# Mutating a nanobody against a Nitrobacteraceae regulator

The target is a transcriptional regulator from Nitrobacteraceae, or possibly one domain of it: MVMDGKKPNIIERAIELAGGSEAALARATGLSQPLIHKAKNSGRAGPRLALAIHHFSNGKIPASEIRPDLWRRPQDVPPPAKQPEVAA

The starting binder is a 118-residue nanobody: EVQLVESGGGLVQPGGSLRLSCTASGMTISDKTVGWYRQAPGNQRELAATILPAGGPNYADSVKGRFTISRDKNTVYLQMNSLKPEDTAVYYCHLVYFNSGGGIERYWGQGTQVTVSS

Predicted structure:
């Protein structure tokens, strides 16, 4: 459910996909709730949060949409350490 | 249209086990967020367990070590062991994903009662 009178930012979309609360996103990303809260309010994320969102969402919320200054395309986002890498 | 069909609830003694199932009709859920929420009388609905599109499952602290969430192609399961009276609640299956237009789709099951009592 989108919030009334306000378009959800990309961090709010990540919160919904993770389970609907800042605590859920914190658990999904391994990052602190205060950091999640700040990101929710600003609609922006640092590189670590952007990567974590990309990875837990399996690219459905790509880091390239969160930080287009760092990754131009979804395929430019590095894989998580324990998942298969794309060769090229 | 997605429908979620839950089963497996019932009455069990403390220390017992139950296995909940939730089948998503006409949809593969292996790449989506699925999970279980519960609501005891007089309380808000709370997360019990979820599986995300990628990464491991997540549990509420109150159920860690006792509940195990898993899924196959179109069904999500909740294995509940060492049940306590405090686990008494209606358990709801939950599905969240982005549709092709980027909108969020959310679906809830109708709920299945779990009662843990002597």
């Amino acid at each position: 459910m989108v919030m009334d009178g306000k378009k959800p930012n990309i961090i709010e979309r990540a919160i919904e996909l993770a389970g609907g609360s800042e605590a859920a996103l914190a658990r999904a990303t391994g990052l602190s709730q205060p950091l999640i809260h700040k990101a929710k309010n600003s609609g922006r994320a640092g590189p670590r949060l952007a990567l974590a969102i990309h990875h837990f969402s399996n690219g459905k919320i790509p880091a390239s949409e969160i930080r287009p200054d760092l990754w131009r395309r979804p395929q430019d986002v590095p894989p998580p350490a324990k998942q298969p890498e794309v060769a090229a | 249209e997605v429908q979620l069909v839950e089963s497996g609830g019932g009455l069990v003694q403390p220390g017992g086990s139950l296995r909940l199932s939730c089948t998503a009709s006409g949809m593969t859920i292996s790449d989506k967020t699925v999970g279980w929420y519960r609501q005891a009388p007089g309380n808000q609905r709370e997360l019990a367990a979820t599986i995300l599109p990628a990464g491991g499952p997540n549990y509420a602290d109150s159920v860690k070590g006792r509940f195990t969430i898993s899924r196959d192609k179109n069904t999500v399961y909740l294995q509940m062991n060492s049940l306590k009276p405090e686990d008494t609640a209606v358990y709801y299956c939950h599905l969240v994903y982005f549709n092709s237009g980027g909108g969020i789709e959310r679906y809830w099951g109708q709920g299945t009662q779990v009662t843990v009592s002597s």

The target site combines nonpolar residues (Leu17, Ala18, Phe56, Ile61) with charged ones (Arg13, Glu16, Arg27, Lys60), spread over helices and loops. Numbering is sequential along each chain and follows no antibody scheme. Every structure and outcome here is computed, with no binding measurements behind it.

## Asp31 to Tyr, Ile104 to Glu

Do these mutations damage binding? They do; predicted binding suffers. CDR1 loses a negative charge and CDR3 gains one, but neither the start nor the mutant docks convincingly, so contacts offer no explanation.

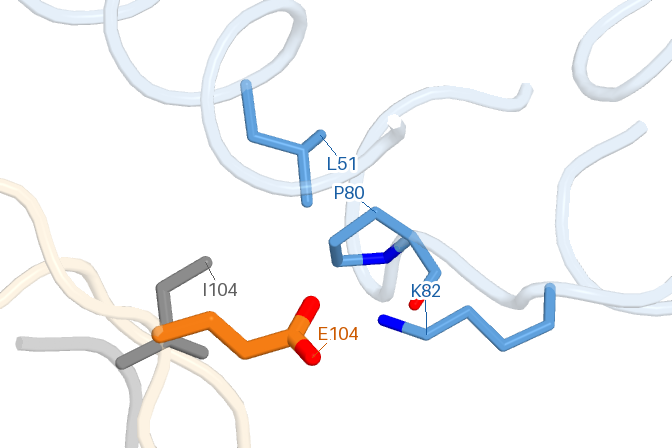
Ile104 to Glu near target Leu51, Pro80 and Lys82, with the old binder laid onto the new pose (old side chain gray, new orange, target blue). Each close-up shows one of several predicted models, with close polar atoms joined by dashes; only those that persist from model to model count as bonds in the text.

## Gly102 to Thr

What should we expect this CDR3 mutation to do to binding? Probably weaken it. Threonine restricts the backbone more than glycine, but without a reliable pose for either design the cause is unclear. The start stays.

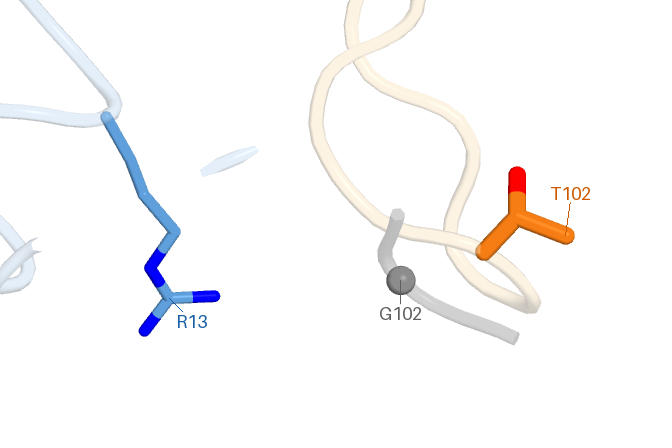
Gly102 to Thr beside target Arg13.

## Pro53 to Gln, Ala54 to Gln

Is this mutant an improvement? No, it is a predicted step backward. Two compact CDR2 residues become longer and polar, and the binder's placement remains too uncertain to interpret.

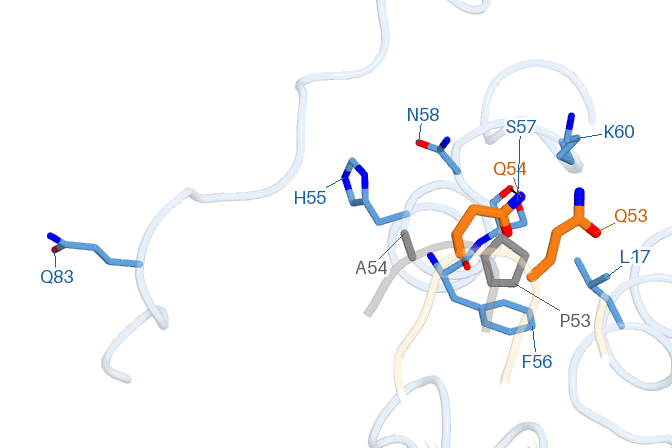
Pro53 to Gln and Ala54 to Gln near target Leu17, Phe56, Ser57 and Asn58.

## Phe98 to Leu

Does this mutant show enhanced affinity? Yes, predicted affinity rises. The previously unsettled binder now has a credible pose, with Leu98 in CDR3 resting against target Arg13, Lys60 and Ile61. Leucine plausibly fits between the isoleucine and the hydrocarbon stems of the charged residues better than a rigid ring does. The mutation is kept.

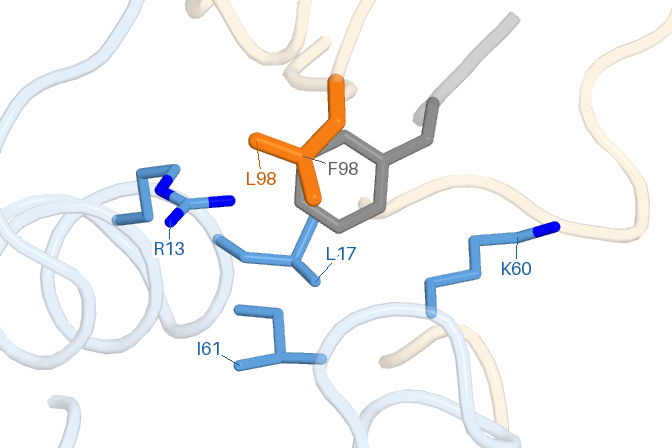
Phe98 to Leu among target Arg13, Leu17, Lys60 and Ile61.

## Asp31 to Glu

Does lengthening this CDR1 acid hurt? It doesn't; modelled binding is stable. Aspartate lies against target Lys60 and forms a salt bridge with it, while glutamate only grazes target Asn58 and Lys60. Elsewhere, the binder's own Asn58 gains contact with target Arg27, and binder Ile104 loses contact with target Arg13. These changes may offset each other. Asp31 stays.

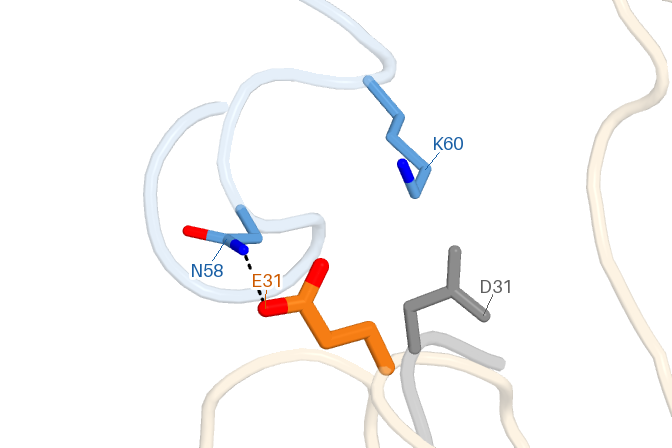
Asp31 to Glu beside target Asn58 and Lys60.

## Leu52 to Ile, Pro53 to Ile

What are these CDR2 mutations likely to do? Weaken binding, according to the prediction. Leu52 sits against target Ala18, Ala28 and Phe56, and Pro53 against target Leu17 and Ser57; the mutant has no dependable pose. Both replacements are nonpolar, which suggests that shape matters here. Neither is kept.

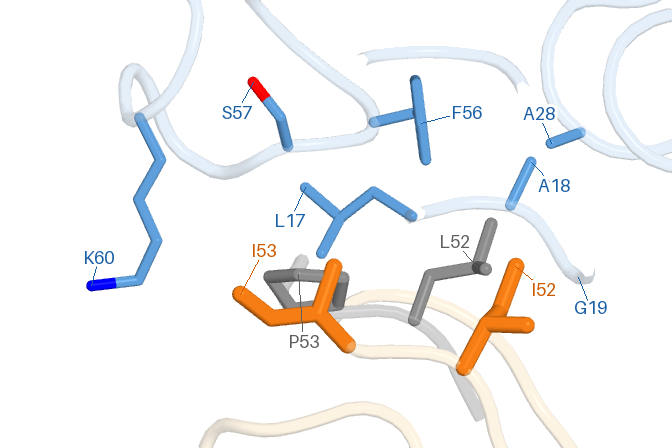
Leu52 to Ile and Pro53 to Ile near target Leu17, Ala18, Ala28, Phe56 and Ser57.

## Arg106 to Asn

Does this mutant improve on the best design so far? Yes, it is a predicted improvement. Arginine in CDR3 contacts target Met1 and forms a salt bridge with target Glu16, which asparagine merely brushes. The pose also shifts, so removing the bulky side chain may allow better overall seating. Asn106 carries forward.

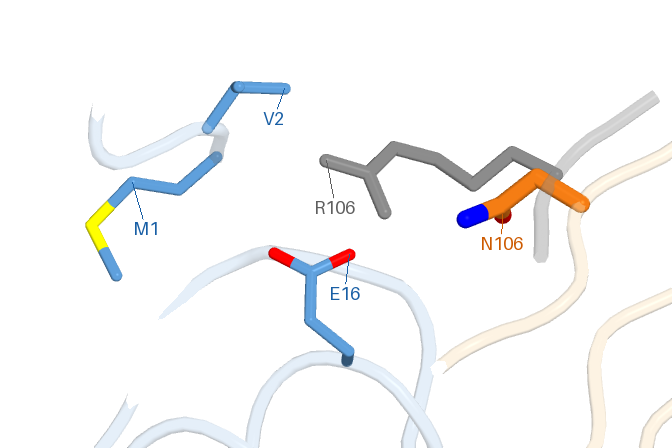
Arg106 to Asn near target Met1, Val2 and Glu16.

## Gly102 to Thr, alongside Leu98 and Asn106

Does threonine enhance affinity in this setting? No, computed affinity is greatly diminished. Glycine only skims target Arg13, yet the mutant no longer docks reliably. So slight a contact does not explain the loss; altered loop geometry might. Gly102 stays.

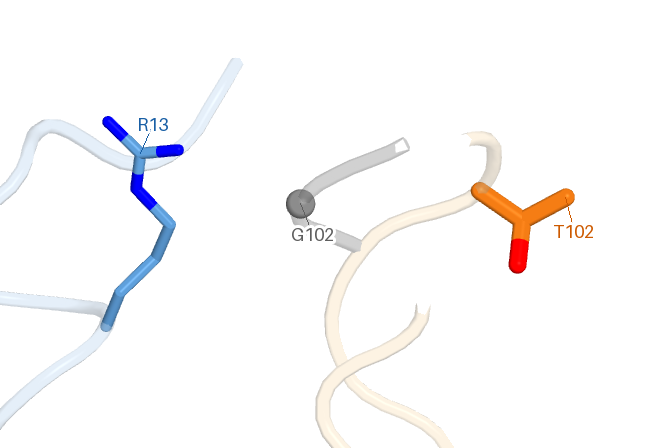
Gly102 to Thr near target Arg13, with the mutant laid onto the earlier pose.

## Ala54 to His, Leu98 to Ile

Does this pair damage binding? It does; predicted binding suffers badly. Ala54 nestles against target Phe56 and Asn58, with a hydrogen bond between its backbone and that of Phe56, while Leu98 meets target Arg13, Lys60 and Ile61. The mutant's pose is uncertain. Histidine's bulk or isoleucine's branching near the backbone could be responsible, and both are dropped.

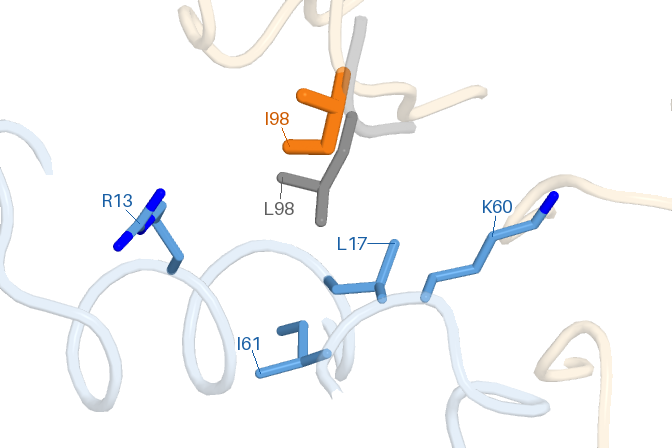
Leu98 to Ile among target Arg13, Leu17, Lys60 and Ile61, with the mutant laid onto the earlier pose.

## Val96 to Ile, Asn106 to Asp

What would you expect from these CDR3 mutations? Probably much weaker binding. Val96 lightly touches target Glu16 and Leu17, and Asn106 grazes the same glutamate; afterward, no clear pose remains. Repulsion between Asp106 and target Glu16 is a reasonable guess, though the larger Ile96 may contribute. Neither carries forward.

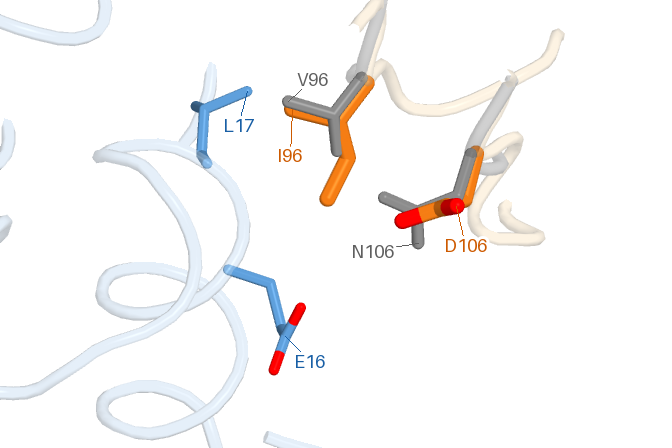
Val96 to Ile and Asn106 to Asp near target Glu16 and Leu17, with the mutant laid onto the earlier pose.

## Pro53 to Leu, Ala54 to Pro

Is this mutant an improvement? No, it is a large predicted step backward. Pro53 lies against target Leu17, Phe56 and Ser57, and Ala54 makes its backbone hydrogen bond to target Phe56. The mutant cannot be placed with confidence and is dropped. Moving the proline may reshape CDR2, and it removes the amide hydrogen at position 54, which that bond may need.

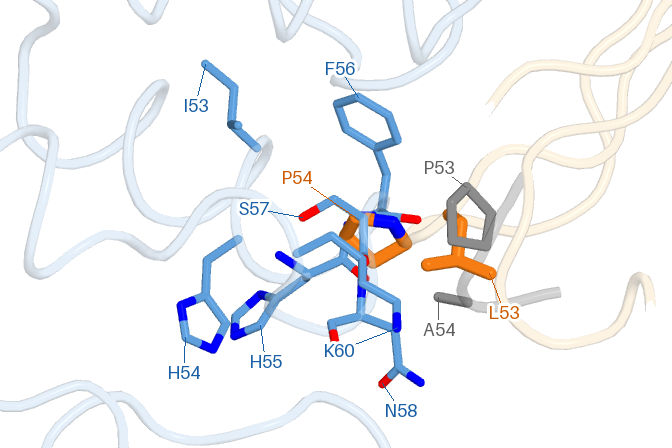
Pro53 to Leu and Ala54 to Pro near target Phe56, Ser57 and Asn58, with the mutant laid onto the earlier pose.

## Pro57 to Leu, Asn106 to Lys

Is affinity enhanced over the best design so far? Yes, it is predicted to be. Lys106 turns asparagine's glancing contact with target Glu16 into a salt bridge, while binder position 57 makes no consistent contact before or after. The bridge is a tempting explanation, but arginine made one too, and Leu57 could act through CDR2's shape. Both mutations are kept.

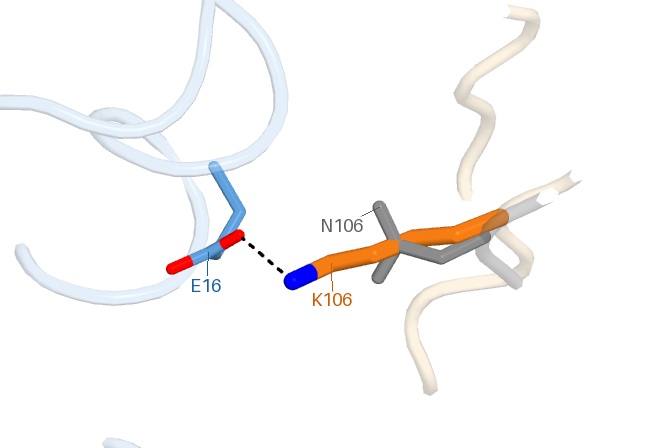
Asn106 to Lys beside target Glu16.

## Leu98 to Trp

Does tryptophan harm binding? It does; modelled binding falls sharply. It touches the same target residues as leucine, Arg13, Lys60 and Ile61, so the contacts alone do not explain the fall. Together with the phenylalanine result, it suggests that this spot accommodates large aromatic rings poorly. Leu98 stays.

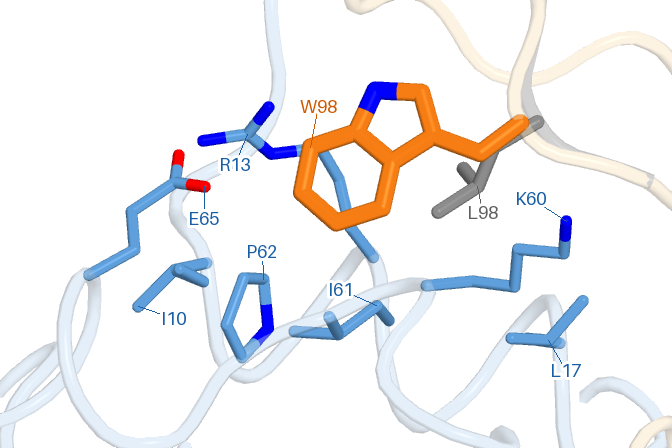
Leu98 to Trp among target Arg13, Leu17, Lys60 and Ile61.

## Leu52 to Ile, Gly102 to Arg

What should this pair do to binding? The expectation is a severe weakening. Ile52 keeps leucine's target partners, Ala18, Ala28 and Phe56. Where glycine skimmed target Lys7 and Arg13, Arg102 hydrogen-bonds through its backbone to Arg13 and forms a salt bridge with target Glu65.

However, binder Ala54 loses contact with target Asn58, and binder Asn58 loses its hydrogen bond to the backbone of target Ala24. The CDR2 losses may outweigh the gains, though neither mutation can be singled out. Both are dropped.

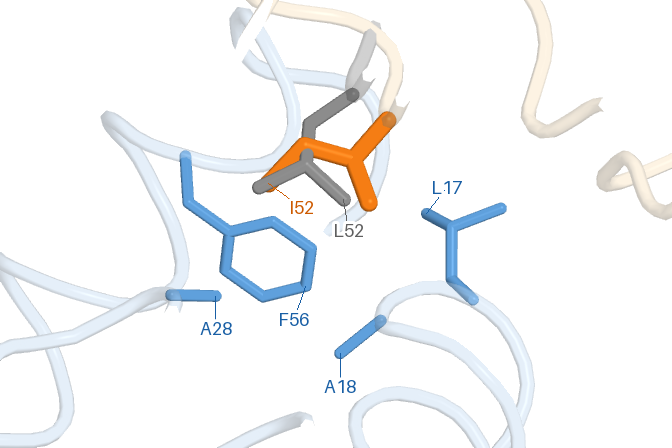
Leu52 to Ile among target Leu17, Ala18, Ala28 and Phe56.

## Thr33 to Ser, Tyr97 to Phe

Does this mutant improve on the best design so far? Yes, computed binding improves. Like threonine, Ser33 in CDR1 rests on target Leu17 and hydrogen-bonds to its backbone. Like tyrosine, Phe97 in CDR3 only grazes that leucine. These unchanged contacts do not reveal why shedding a methyl and a hydroxyl helps. Both mutations carry forward.

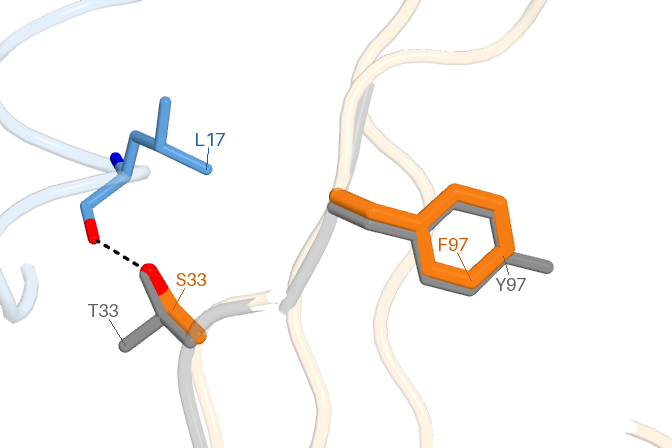
Thr33 to Ser and Tyr97 to Phe beside target Leu17.

## Gly102 to Thr, alongside Ser33, Leu57, Phe97 and Lys106

Does threonine enhance affinity here? No, predicted affinity is comparable. It makes fuller contact with target Arg13 than glycine does, without evident benefit, so Gly102 stays. The same mutation was costly earlier, which suggests that its effect depends on the surrounding sequence.

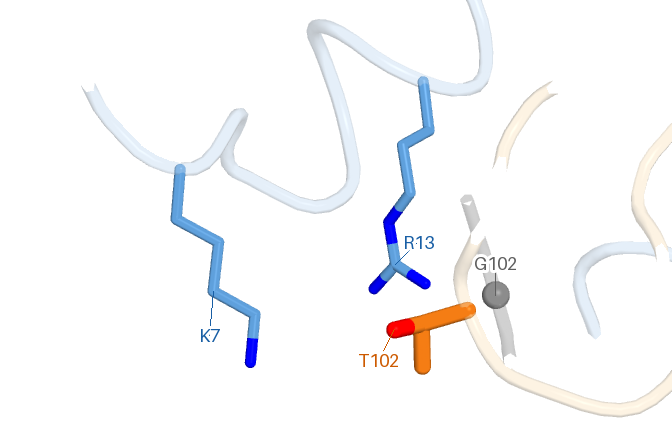
Gly102 to Thr near target Lys7 and Arg13.

## Gly102 to Gln

Does glutamine damage binding? It doesn't; predicted binding holds steady. It keeps glycine's faint contact with target Arg13 and also reaches target Lys60 and Glu65, perhaps too lightly to matter. Glycine is retained.

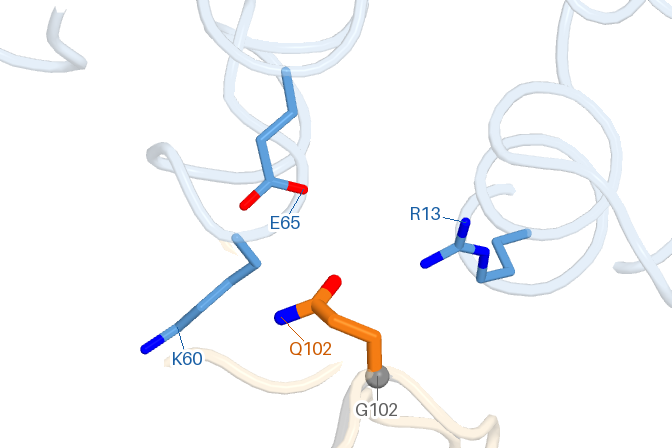
Gly102 to Gln near target Arg13, Lys60 and Glu65.

## The resulting design

The overall best design is predicted to bind far better than the start, with a confidently modelled interface. It carries Thr33 to Ser, Pro57 to Leu, Tyr97 to Phe, Phe98 to Leu and Arg106 to Lys.

Its sequence is: EVQLVESGGGLVQPGGSLRLSCTASGMTISDKSVGWYRQAPGNQRELAATILPAGGLNYADSVKGRFTISRDKNTVYLQMNSLKPEDTAVYYCHLVFLNSGGGIEKYWGQGTQVTVSS

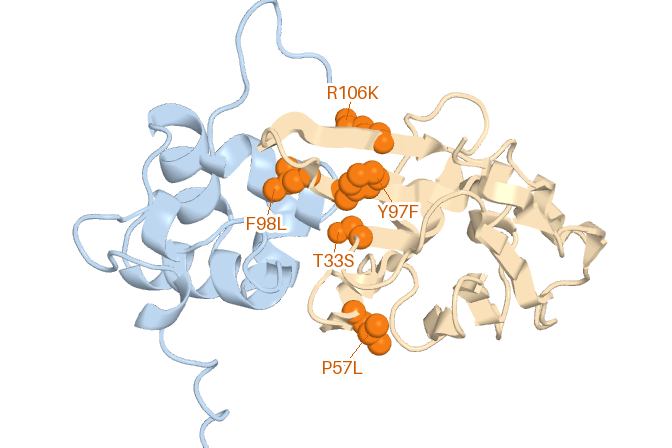
The final complex, with the target pale blue, the binder pale orange and side chains that differ from the start as orange spheres.

## What this target wants

In CDR3, the predictions favor leucine over aromatic rings at position 98, against target Arg13, Lys60 and Ile61. Nonpolar Val96 covers target Leu17, and Ile104 lies along target Arg13 and Glu16. Facing that glutamate, Lys106 fares best, though it was tested only with Leu57.

In CDR2, they favor keeping Leu52, Pro53 and a small Ala54 fitted around target Phe56, with the backbone hydrogen bond intact. Binder Asn58 hydrogen-bonds to the backbones of target Ala18 and Ala24, and joins the backbone of binder Tyr59 in holding target Arg27.

Elsewhere, the binder's hydroxyl-bearing Ser33 and Tyr37 bond to the target backbone at Leu17 and Gly19, respectively, and framework Leu47 covers that glycine. Binder Asp31 pairs with target Lys60, though glutamate does about as well.

Glycine is the safest choice at binder position 102. The predictions caution against remodelling positions 52 to 54 or placing an acid at 106, although that evidence comes from paired mutations. Overall, they appear to favor a close fit more consistently than an extra salt bridge.